Side-chain swaps in a nanobody against an ABM domain-containing protein

The surface this nanobody covers is a largely helical patch, bordered by strands, on an ABM domain-containing protein from Bacillales. All structures and outcomes here come from computation, and none from experiment.

Target sequence: MIIIHAFLKVEPIHRNEFLEQAKKVTMPSQEEEGNISYQFFEDPEQPNEFVFIEKWKDQAAITYHEQTSHFKTFVSNVPGLLREPLHVELFEAAARQ

Starting nanobody, numbered sequentially along its chain: EVQLVESGGGVVQPGGSLRLSCAASGFTGGVIKGYWYRQAAGIERELIASISYYGLTEYADSVKGRFTISRDNSENTMYLQMNSLRAEDTGLYYCVKEYLFFDDSGEGEDELHWGQGTLVTVSS

This is the structural model for those sequences.
Amino acid sequence: MIIIHAFLKVEPIHRNEFLEQAKKVTMPSQEEEGNISYQFFEDPEQPNEFVFIEKWKDQAAITYHEQTSHFKTFVSNVPGLLREPLHVELFEAAARQ
Amino acid sequence: EVQLVESGGGVVQPGGSLRLSCAASGFTGGVIKGYWYRQAAGIERELIASISYYGLTEYADSVKGRFTISRDNSENTMYLQMNSLRAEDTGLYYCVKEYLFFDDSGEGEDELHWGQGTLVTVSS
């Protein structure tokens, strides 16, 4: 299992467009065979700072995800909405229960 | 306007090291994946390294363990660290970026954008 944390700091003027883009990518990503989970959250103390928390079966699942139209739409539209480039953390993990 | 400019090529002895840089300009978003290709005289271009949007890296067997692809998104720059260079590493090195381009219909098409190449010579 691979865990991805993608951190996004959104310009306040772009908040509504970002939320629209985040919602658009979420459900199609959850429907991918290799997806275990796909959600995004906002920091309640830091407005417009978001994290996507993603769990994928393996690297092949992530490679497939990066080729989908919903992923490509997101990475084309979202970078212009951010205060700084997104920050990604990758972990190889096993669930403990 | 998208432009890719490679630098850092040169002449080096076997066992030496070089660091190639690929500066990108004109990208406003939509860069999906980065690549390094090389072309030796008289043969087809070879994909030697790639880095995905999430930062997943892949390498050709011929360079695995010797070359490292990396990037600095804040400076829009991609790198290739080349160590333990061999005569067979001599060639023209291209940076390539996969860019999502939207046409007038709003449909995205993937395009590869190529730099002009930087020459690496491992001297005999």
């Amino acid at each position: 299992m691979i865990i991805i944390h993608a951190f996004l700091k959104v310009e306040p003027i772009h908040r509504n467009e970002f939320l629209e883009q985040a919602k658009k990518v979420t459900m199609p990503s959850q429907e991918e065979e290799g997806n275990i989970s796909y959600q995004f959250f906002e920091d309640p103390e830091q407005p417009n700072e978001f994290v996507f928390i993603e769990k994928w079966k393996d690297q092949a699942a992530i490679t497939y995800h990066e080729q989908t139209s919903h992923f490509k739409t997101f990475v084309s539209n979202v970078p212009g909405l951010l205060r700084e480039p997104l920050h990604v953390e990758l972990f190889e993990a096993a669930a403990r229960q | 306007e998208v432009q890719l400019v490679e630098s850092g090529g040169g002449v080096v002895q076997p066992g030496g090291s070089l660091r190639l840089s690929c500066a990108a300009s004109g990208f406003t978003g939509g860069v999906i994946k980065g690549y390094w290709y090389r072309q030796a005289a008289g043969i087809e271009r070879e994909l030697i390294a790639s880095i995905s949007y999430y930062g997943l890296t892949e390498y050709a067997d011929s360079v695995k363990g010797r070359f490292t692809i990396s990037r600095d998104n804040s400076e829009n720059t991609m790198y290739l660290q080349m160590n333990s260079l061999r005569a067979e590493d001599t060639g023209l090195y291209y940076c390539v970026k996969e860019y999502l381009f939207f046409d007038d219909s709003g449909e995205g098409e993937d395009e590869l954008h190529w730099g002009q190449g930087t020459l690496v010579t491992v001297s005999s």

At the start, the binder's CDR2 loop lies between the target's helices and strands, around target Glu66 and Phe71, while CDR1 and CDR3 meet at target Lys72. Each variant is made from, and compared with, the best design so far, called the incumbent.

1. Binding-wise, the Tyr53Phe+Tyr54Asn+Leu56Asn variant is predicted to be greatly impaired. In the incumbent, these CDR2 residues cover target Ile4, Ile62, Phe71 and their hydrophobic neighbours, and Tyr54 hydrogen-bonds to target Glu54 and His65. The variant cannot be placed reliably on the target. Two small polar side chains probably suit this surface poorly, though no single swap can be blamed.

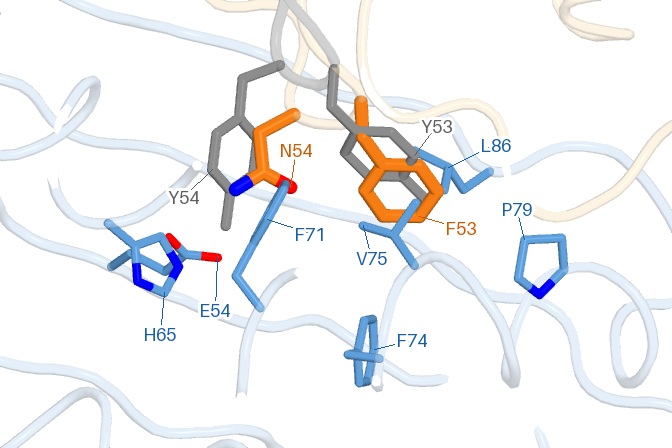
Tyr54Asn and Tyr53Phe, with old side chains gray and new ones orange, beside target Glu54, His65 and Phe71 in blue. Dashes in these pictures mark polar contacts in a single prediction; the text follows the consensus of the predictions, so the two can differ.

2. Ser52Asn+Tyr53Met+Tyr54Trp is computed to be highly unfavorable for binding. It replaces both tyrosines and the serine that hydrogen-bonds to target Glu66. No dependable bound arrangement emerges, which suggests that hydrophobic bulk alone is not enough in CDR2.

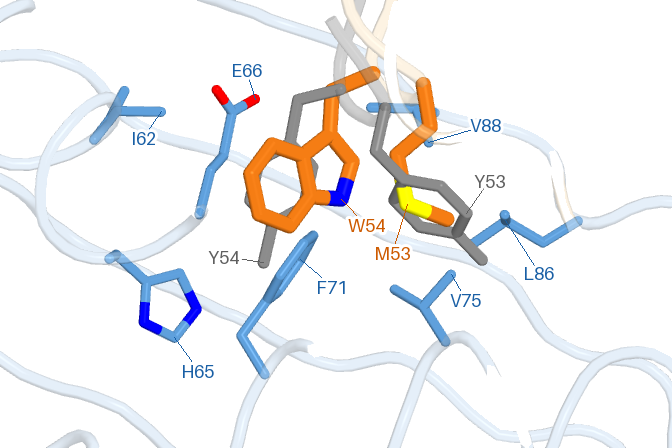
Tyr54Trp and Tyr53Met near target His65, Glu66 and Phe71.

3. What Leu100Val produces is tighter predicted binding, and this variant becomes the incumbent. The CDR3 valine rests against target Lys72 as leucine did, and binder Ile32 gains contact with target Val75. The shorter side chain may let CDR1 settle closer.

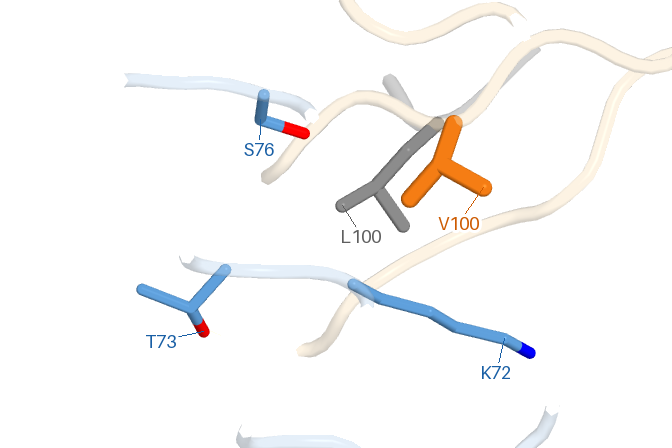
Leu100Val near target Lys72, Thr73 and Ser76.

4. Under Asp110Tyr, the interface is expected to weaken. The CDR3 aspartate's salt bridge with target Lys72 gives way to a hydrogen bond and packing, and binder Ile32 loses target Val75. A neutral ring seems a poor substitute for a complementary charge.

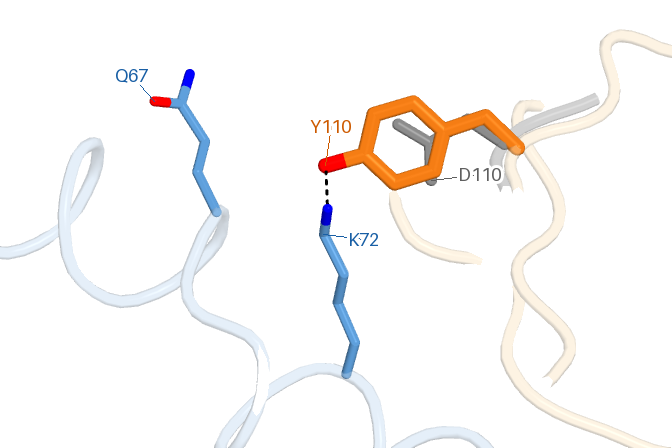
Asp110Tyr with target Gln67 and Lys72.

5. Following Ser52Asn+Tyr54Thr+Phe102Asn, the nanobody is predicted to bind more weakly. Asn52 still hydrogen-bonds to target Glu66, while Asn102 in CDR3 trades packing against target Thr73 and Ser76 for a hydrogen bond to target Asn77. Thr54 reaches only target Ile4 and Val88, losing all the tyrosine's hydrogen bonds, and binder Tyr53 also sheds contacts. The thinned CDR2 interface is a plausible cause, but the swaps are not separated here.

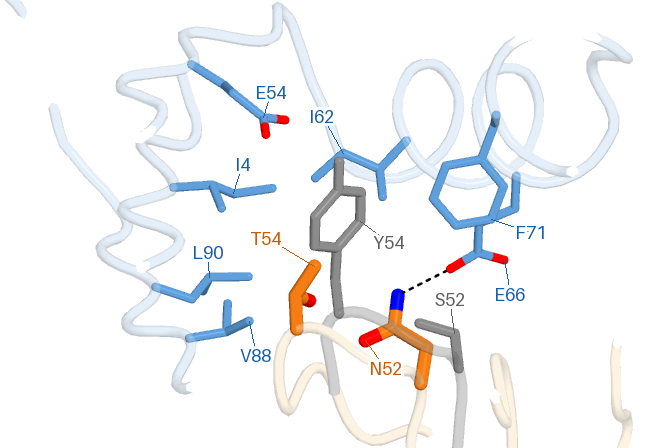
Tyr54Thr and Ser52Asn near target Ile4, Glu66 and Val88.

6. In modelled binding, the Gly55Pro variant is impaired. Both residues only graze target Leu90, but neighbouring binder Tyr54 loses contact with target Val88. Proline restricts the backbone and may distort the CDR2 turn that presents the tyrosine.

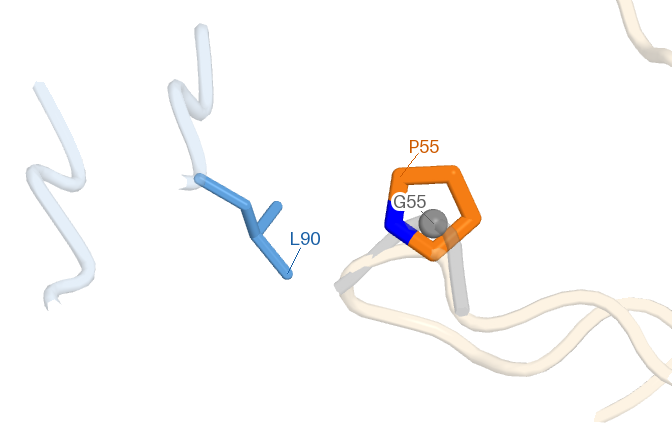
Gly55Pro beside target Leu90.

7. For Leu56Pro against this target, the prediction is unfavorable. Proline keeps the leucine's contacts with target Gln59 and Leu90 but no longer reaches target Ile62. Binder Ile32 picks up target Phe71, apparently too little to offset the shorter reach or stiffer backbone.

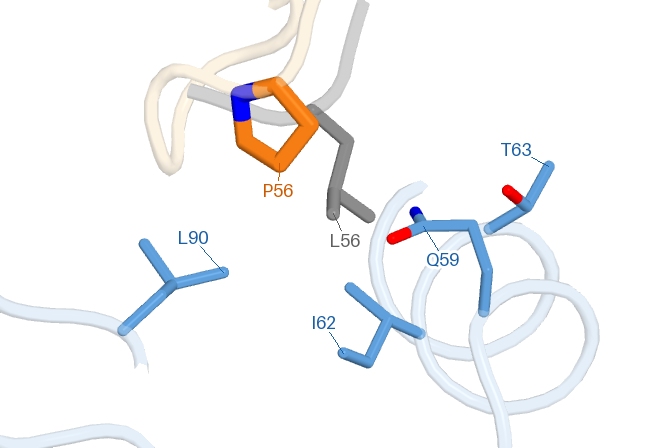
Leu56Pro near target Gln59, Ile62 and Leu90.

8. Gly29Tyr produces essentially unaltered binding in the model, so the incumbent stays. The CDR1 glycine just brushes target Val75, whereas tyrosine lies against target Pro79 and Gly80. Extra contact at the rim does not necessarily bring a gain.

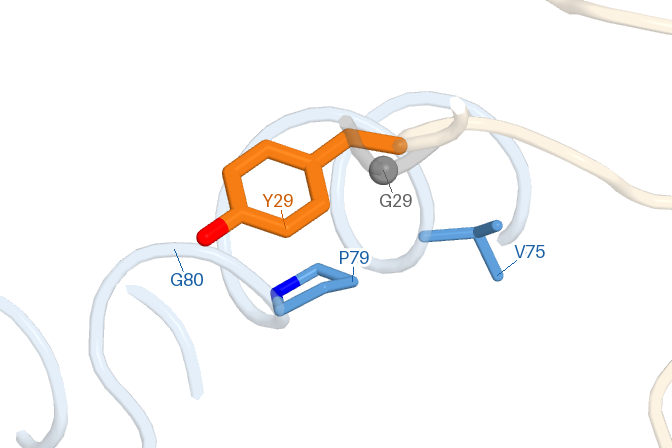
Gly29Tyr near target Val75, Pro79 and Gly80.

9. Under Gly30Val+Tyr54Asn+Leu56Tyr, the interface is predicted to become far weaker. Gly30 has only marginal contact in the incumbent, while Tyr54 and Leu56 together cover target Ile62 and the adjoining strands. The variant's placement is too uncertain to show new contacts. Losing the Tyr54 ring may contribute, as may the added bulk at the other two positions.

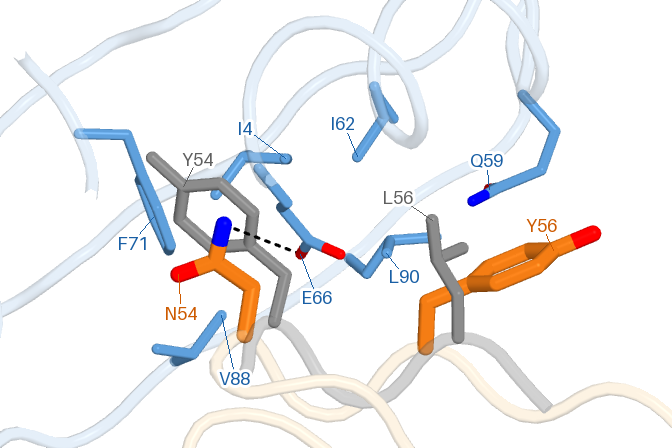
Tyr54Asn and Leu56Tyr near target Ile4, Ile62, Phe71 and Leu90.

10. Following Glu58Gln, the nanobody is expected to bind about as strongly as before, and the swap is not kept. This CDR2 glutamate skims target Gln59, and glutamine skims both that residue and target Thr63. The negative charge appears to matter little.

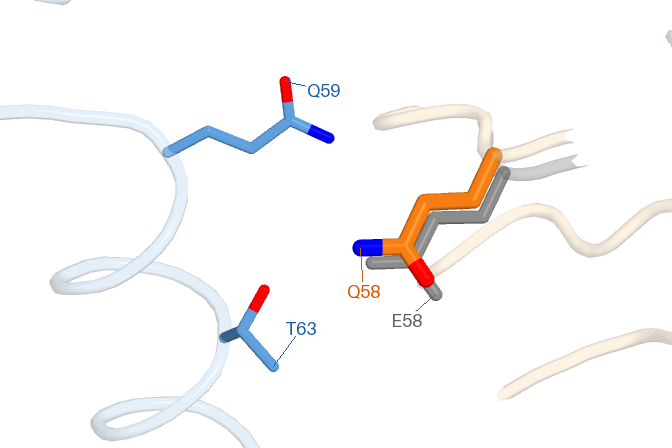
Glu58Gln beside target Gln59 and Thr63.

11. Binding-wise, the Glu58Thr variant is computed to be about unchanged, and the incumbent again stays. Threonine has the same faint contact with target Gln59, consistent with a peripheral position that tolerates different shapes.

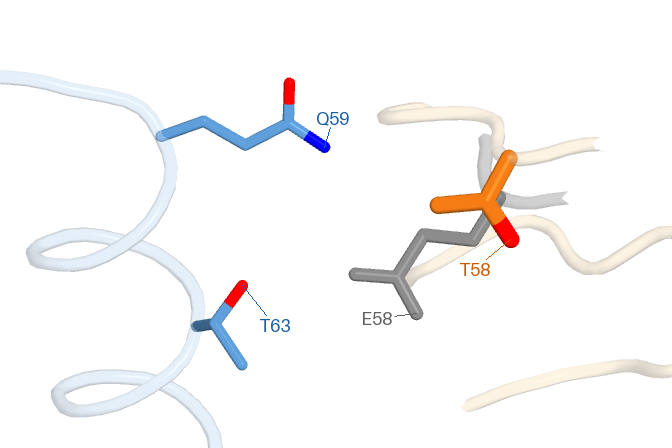
Glu58Thr beside target Gln59 and Thr63.

12. Ser52Tyr is modelled as unfavorable for binding. The ring leans on target Thr63 and Glu66, but the serine's hydrogen bond to that glutamate is gone. Binder Tyr54 also loses target Ile62 and His65, so a large residue here probably pushes it out of place.

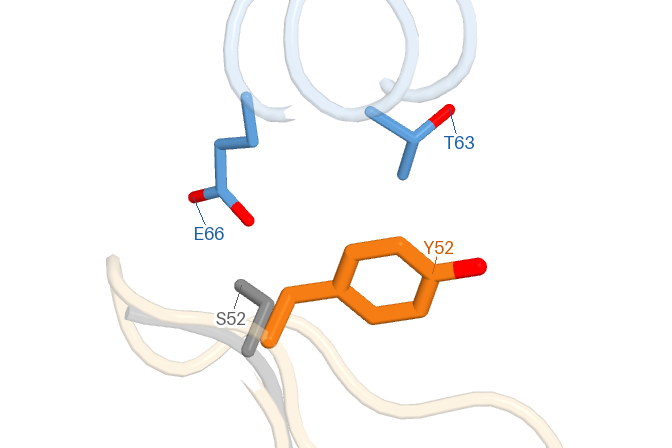
Ser52Tyr near target Thr63 and Glu66.

13. What Tyr53Asp produces is weaker predicted binding. Tyrosine covers target Phe71, Val75 and Leu86 and makes a backbone hydrogen bond to target Glu66. Aspartate retains only the Phe71 contact, and other contacts slip in all three loops. A short, charged side chain is likely a poor match for this hydrophobic patch.

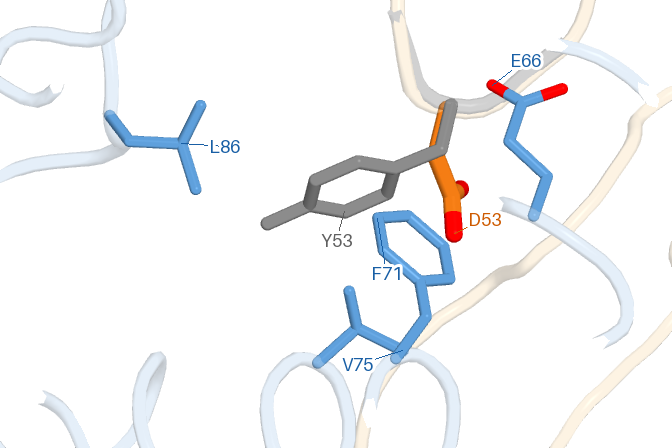
Tyr53Asp near target Glu66, Phe71, Val75 and Leu86.

14. Under Ser52Arg+Leu56His+Asp110Tyr, the interface is expected to become much weaker. The replaced residues supply a hydrogen bond to target Glu66, packing around target Ile62 and the salt bridge to target Lys72. With no trustworthy model of the new complex, the loss cannot be apportioned, although Asp110Tyr is already unfavorable alone.

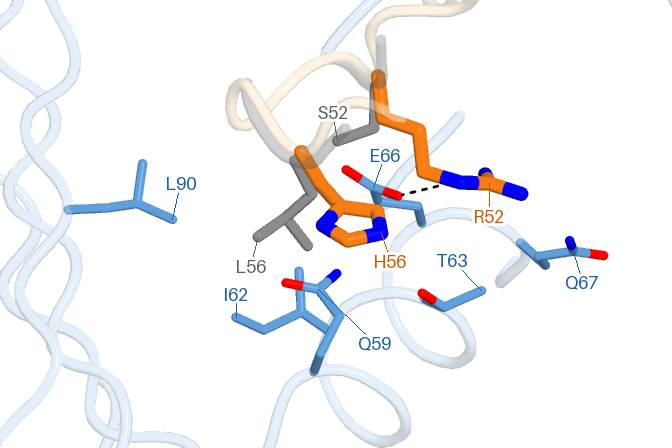
Leu56His and Ser52Arg near target Gln59, Ile62, Glu66 and Leu90.

15. Following Gly108Leu, the nanobody is predicted to bind much more strongly, and the swap joins Leu100Val in the incumbent. The CDR3 glycine has no consistent target contact, whereas leucine lies against target Lys72. Binder Val100 also gains target Ser76. Lysine has a long hydrocarbon stem, which leucine may cover while leaving the charged tip to binder Asp110.

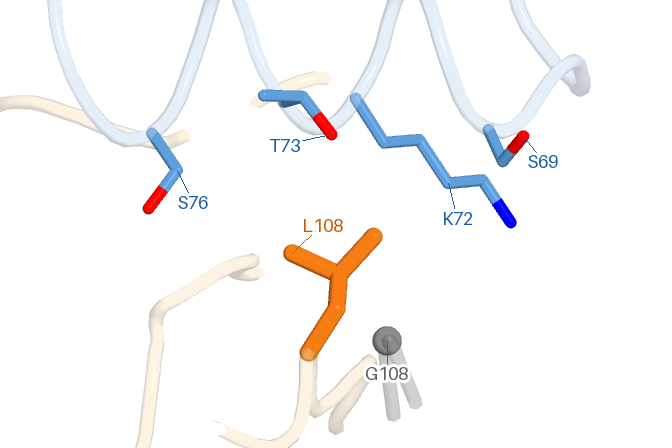
Gly108Leu near target Ser69, Lys72, Thr73 and Ser76.

16. In predicted binding, the Ser52Asn variant is about unchanged, and it is not carried forward. Asparagine keeps the hydrogen bond to target Glu66 and adds packing there, while binder Tyr53 and Tyr54 lose their backbone bonds to that glutamate. These effects may cancel. This hints that the other swaps drive the losses in variants 2 and 5, though the background differs.

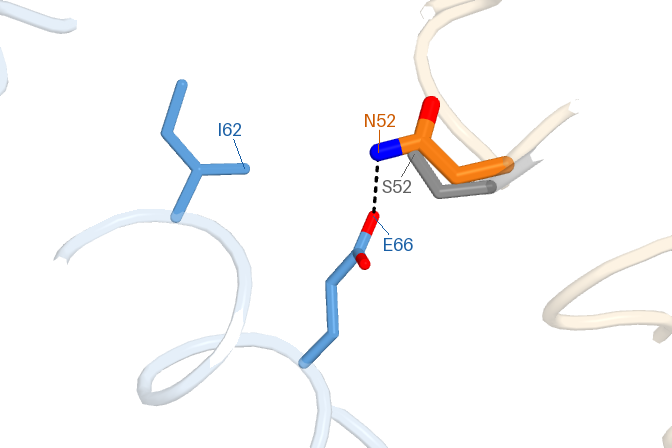
Ser52Asn near target Ile62 and Glu66.

17. Gly30Thr+Gly34Ser+Tyr53Phe is computed to be favorable for binding and gives the new incumbent. In CDR1, Thr30 turns a glancing contact with target Val75 into packing and a hydrogen bond to its backbone. Ser34, like the glycine, has no lasting target contact, and Phe53 preserves the tyrosine's contacts. Binder Thr57 gains a backbone hydrogen bond to target Gln59, while losses include the hydrogen bond from binder Tyr54 to target His65. Thr30 offers a plausible explanation, but the credit belongs to the three swaps together.

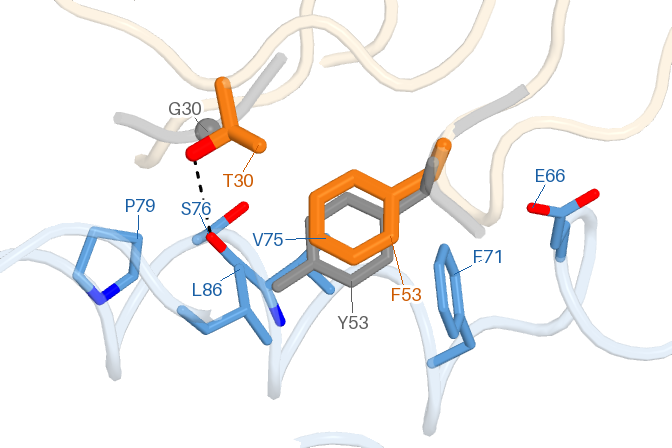
Tyr53Phe and Gly30Thr near target Glu66, Phe71, Val75 and Leu86.

The best design overall carries Gly30Thr+Gly34Ser+Tyr53Phe+Leu100Val+Gly108Leu. Its interface is confidently modelled, and its predicted binding is far better than that of the start.

Final sequence: EVQLVESGGGVVQPGGSLRLSCAASGFTGTVIKSYWYRQAAGIERELIASISFYGLTEYADSVKGRFTISRDNSENTMYLQMNSLRAEDTGLYYCVKEYVFFDDSGELEDELHWGQGTLVTVSS

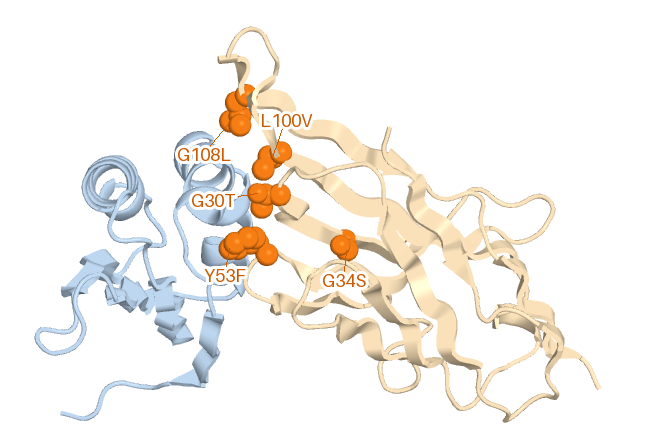
The final complex, with the target pale blue, the binder pale orange and the side chains that differ from the start as orange spheres.

Against this target, the predictions favor a CDR2 with an aromatic ring at position 53 over target Phe71, Val75 and Leu86, tyrosine at 54 for both packing and hydrogen bonding, glycine at 55 and leucine at 56. Binder position 52 suits a small hydrogen-bonding partner for target Glu66, either serine or asparagine. Around target Lys72, they favor aliphatic packing from binder Val100 and Leu108, together with the charge of Asp110. Binder Thr30 is favored in company with Ser34 and Phe53, while the swaps tried at 29 and 58 make little difference. The predictions argue against proline at binder position 55 or 56, a bulky ring at 52, aspartate at 53, combinations that replace Tyr54, and giving up the salt bridge to target Lys72.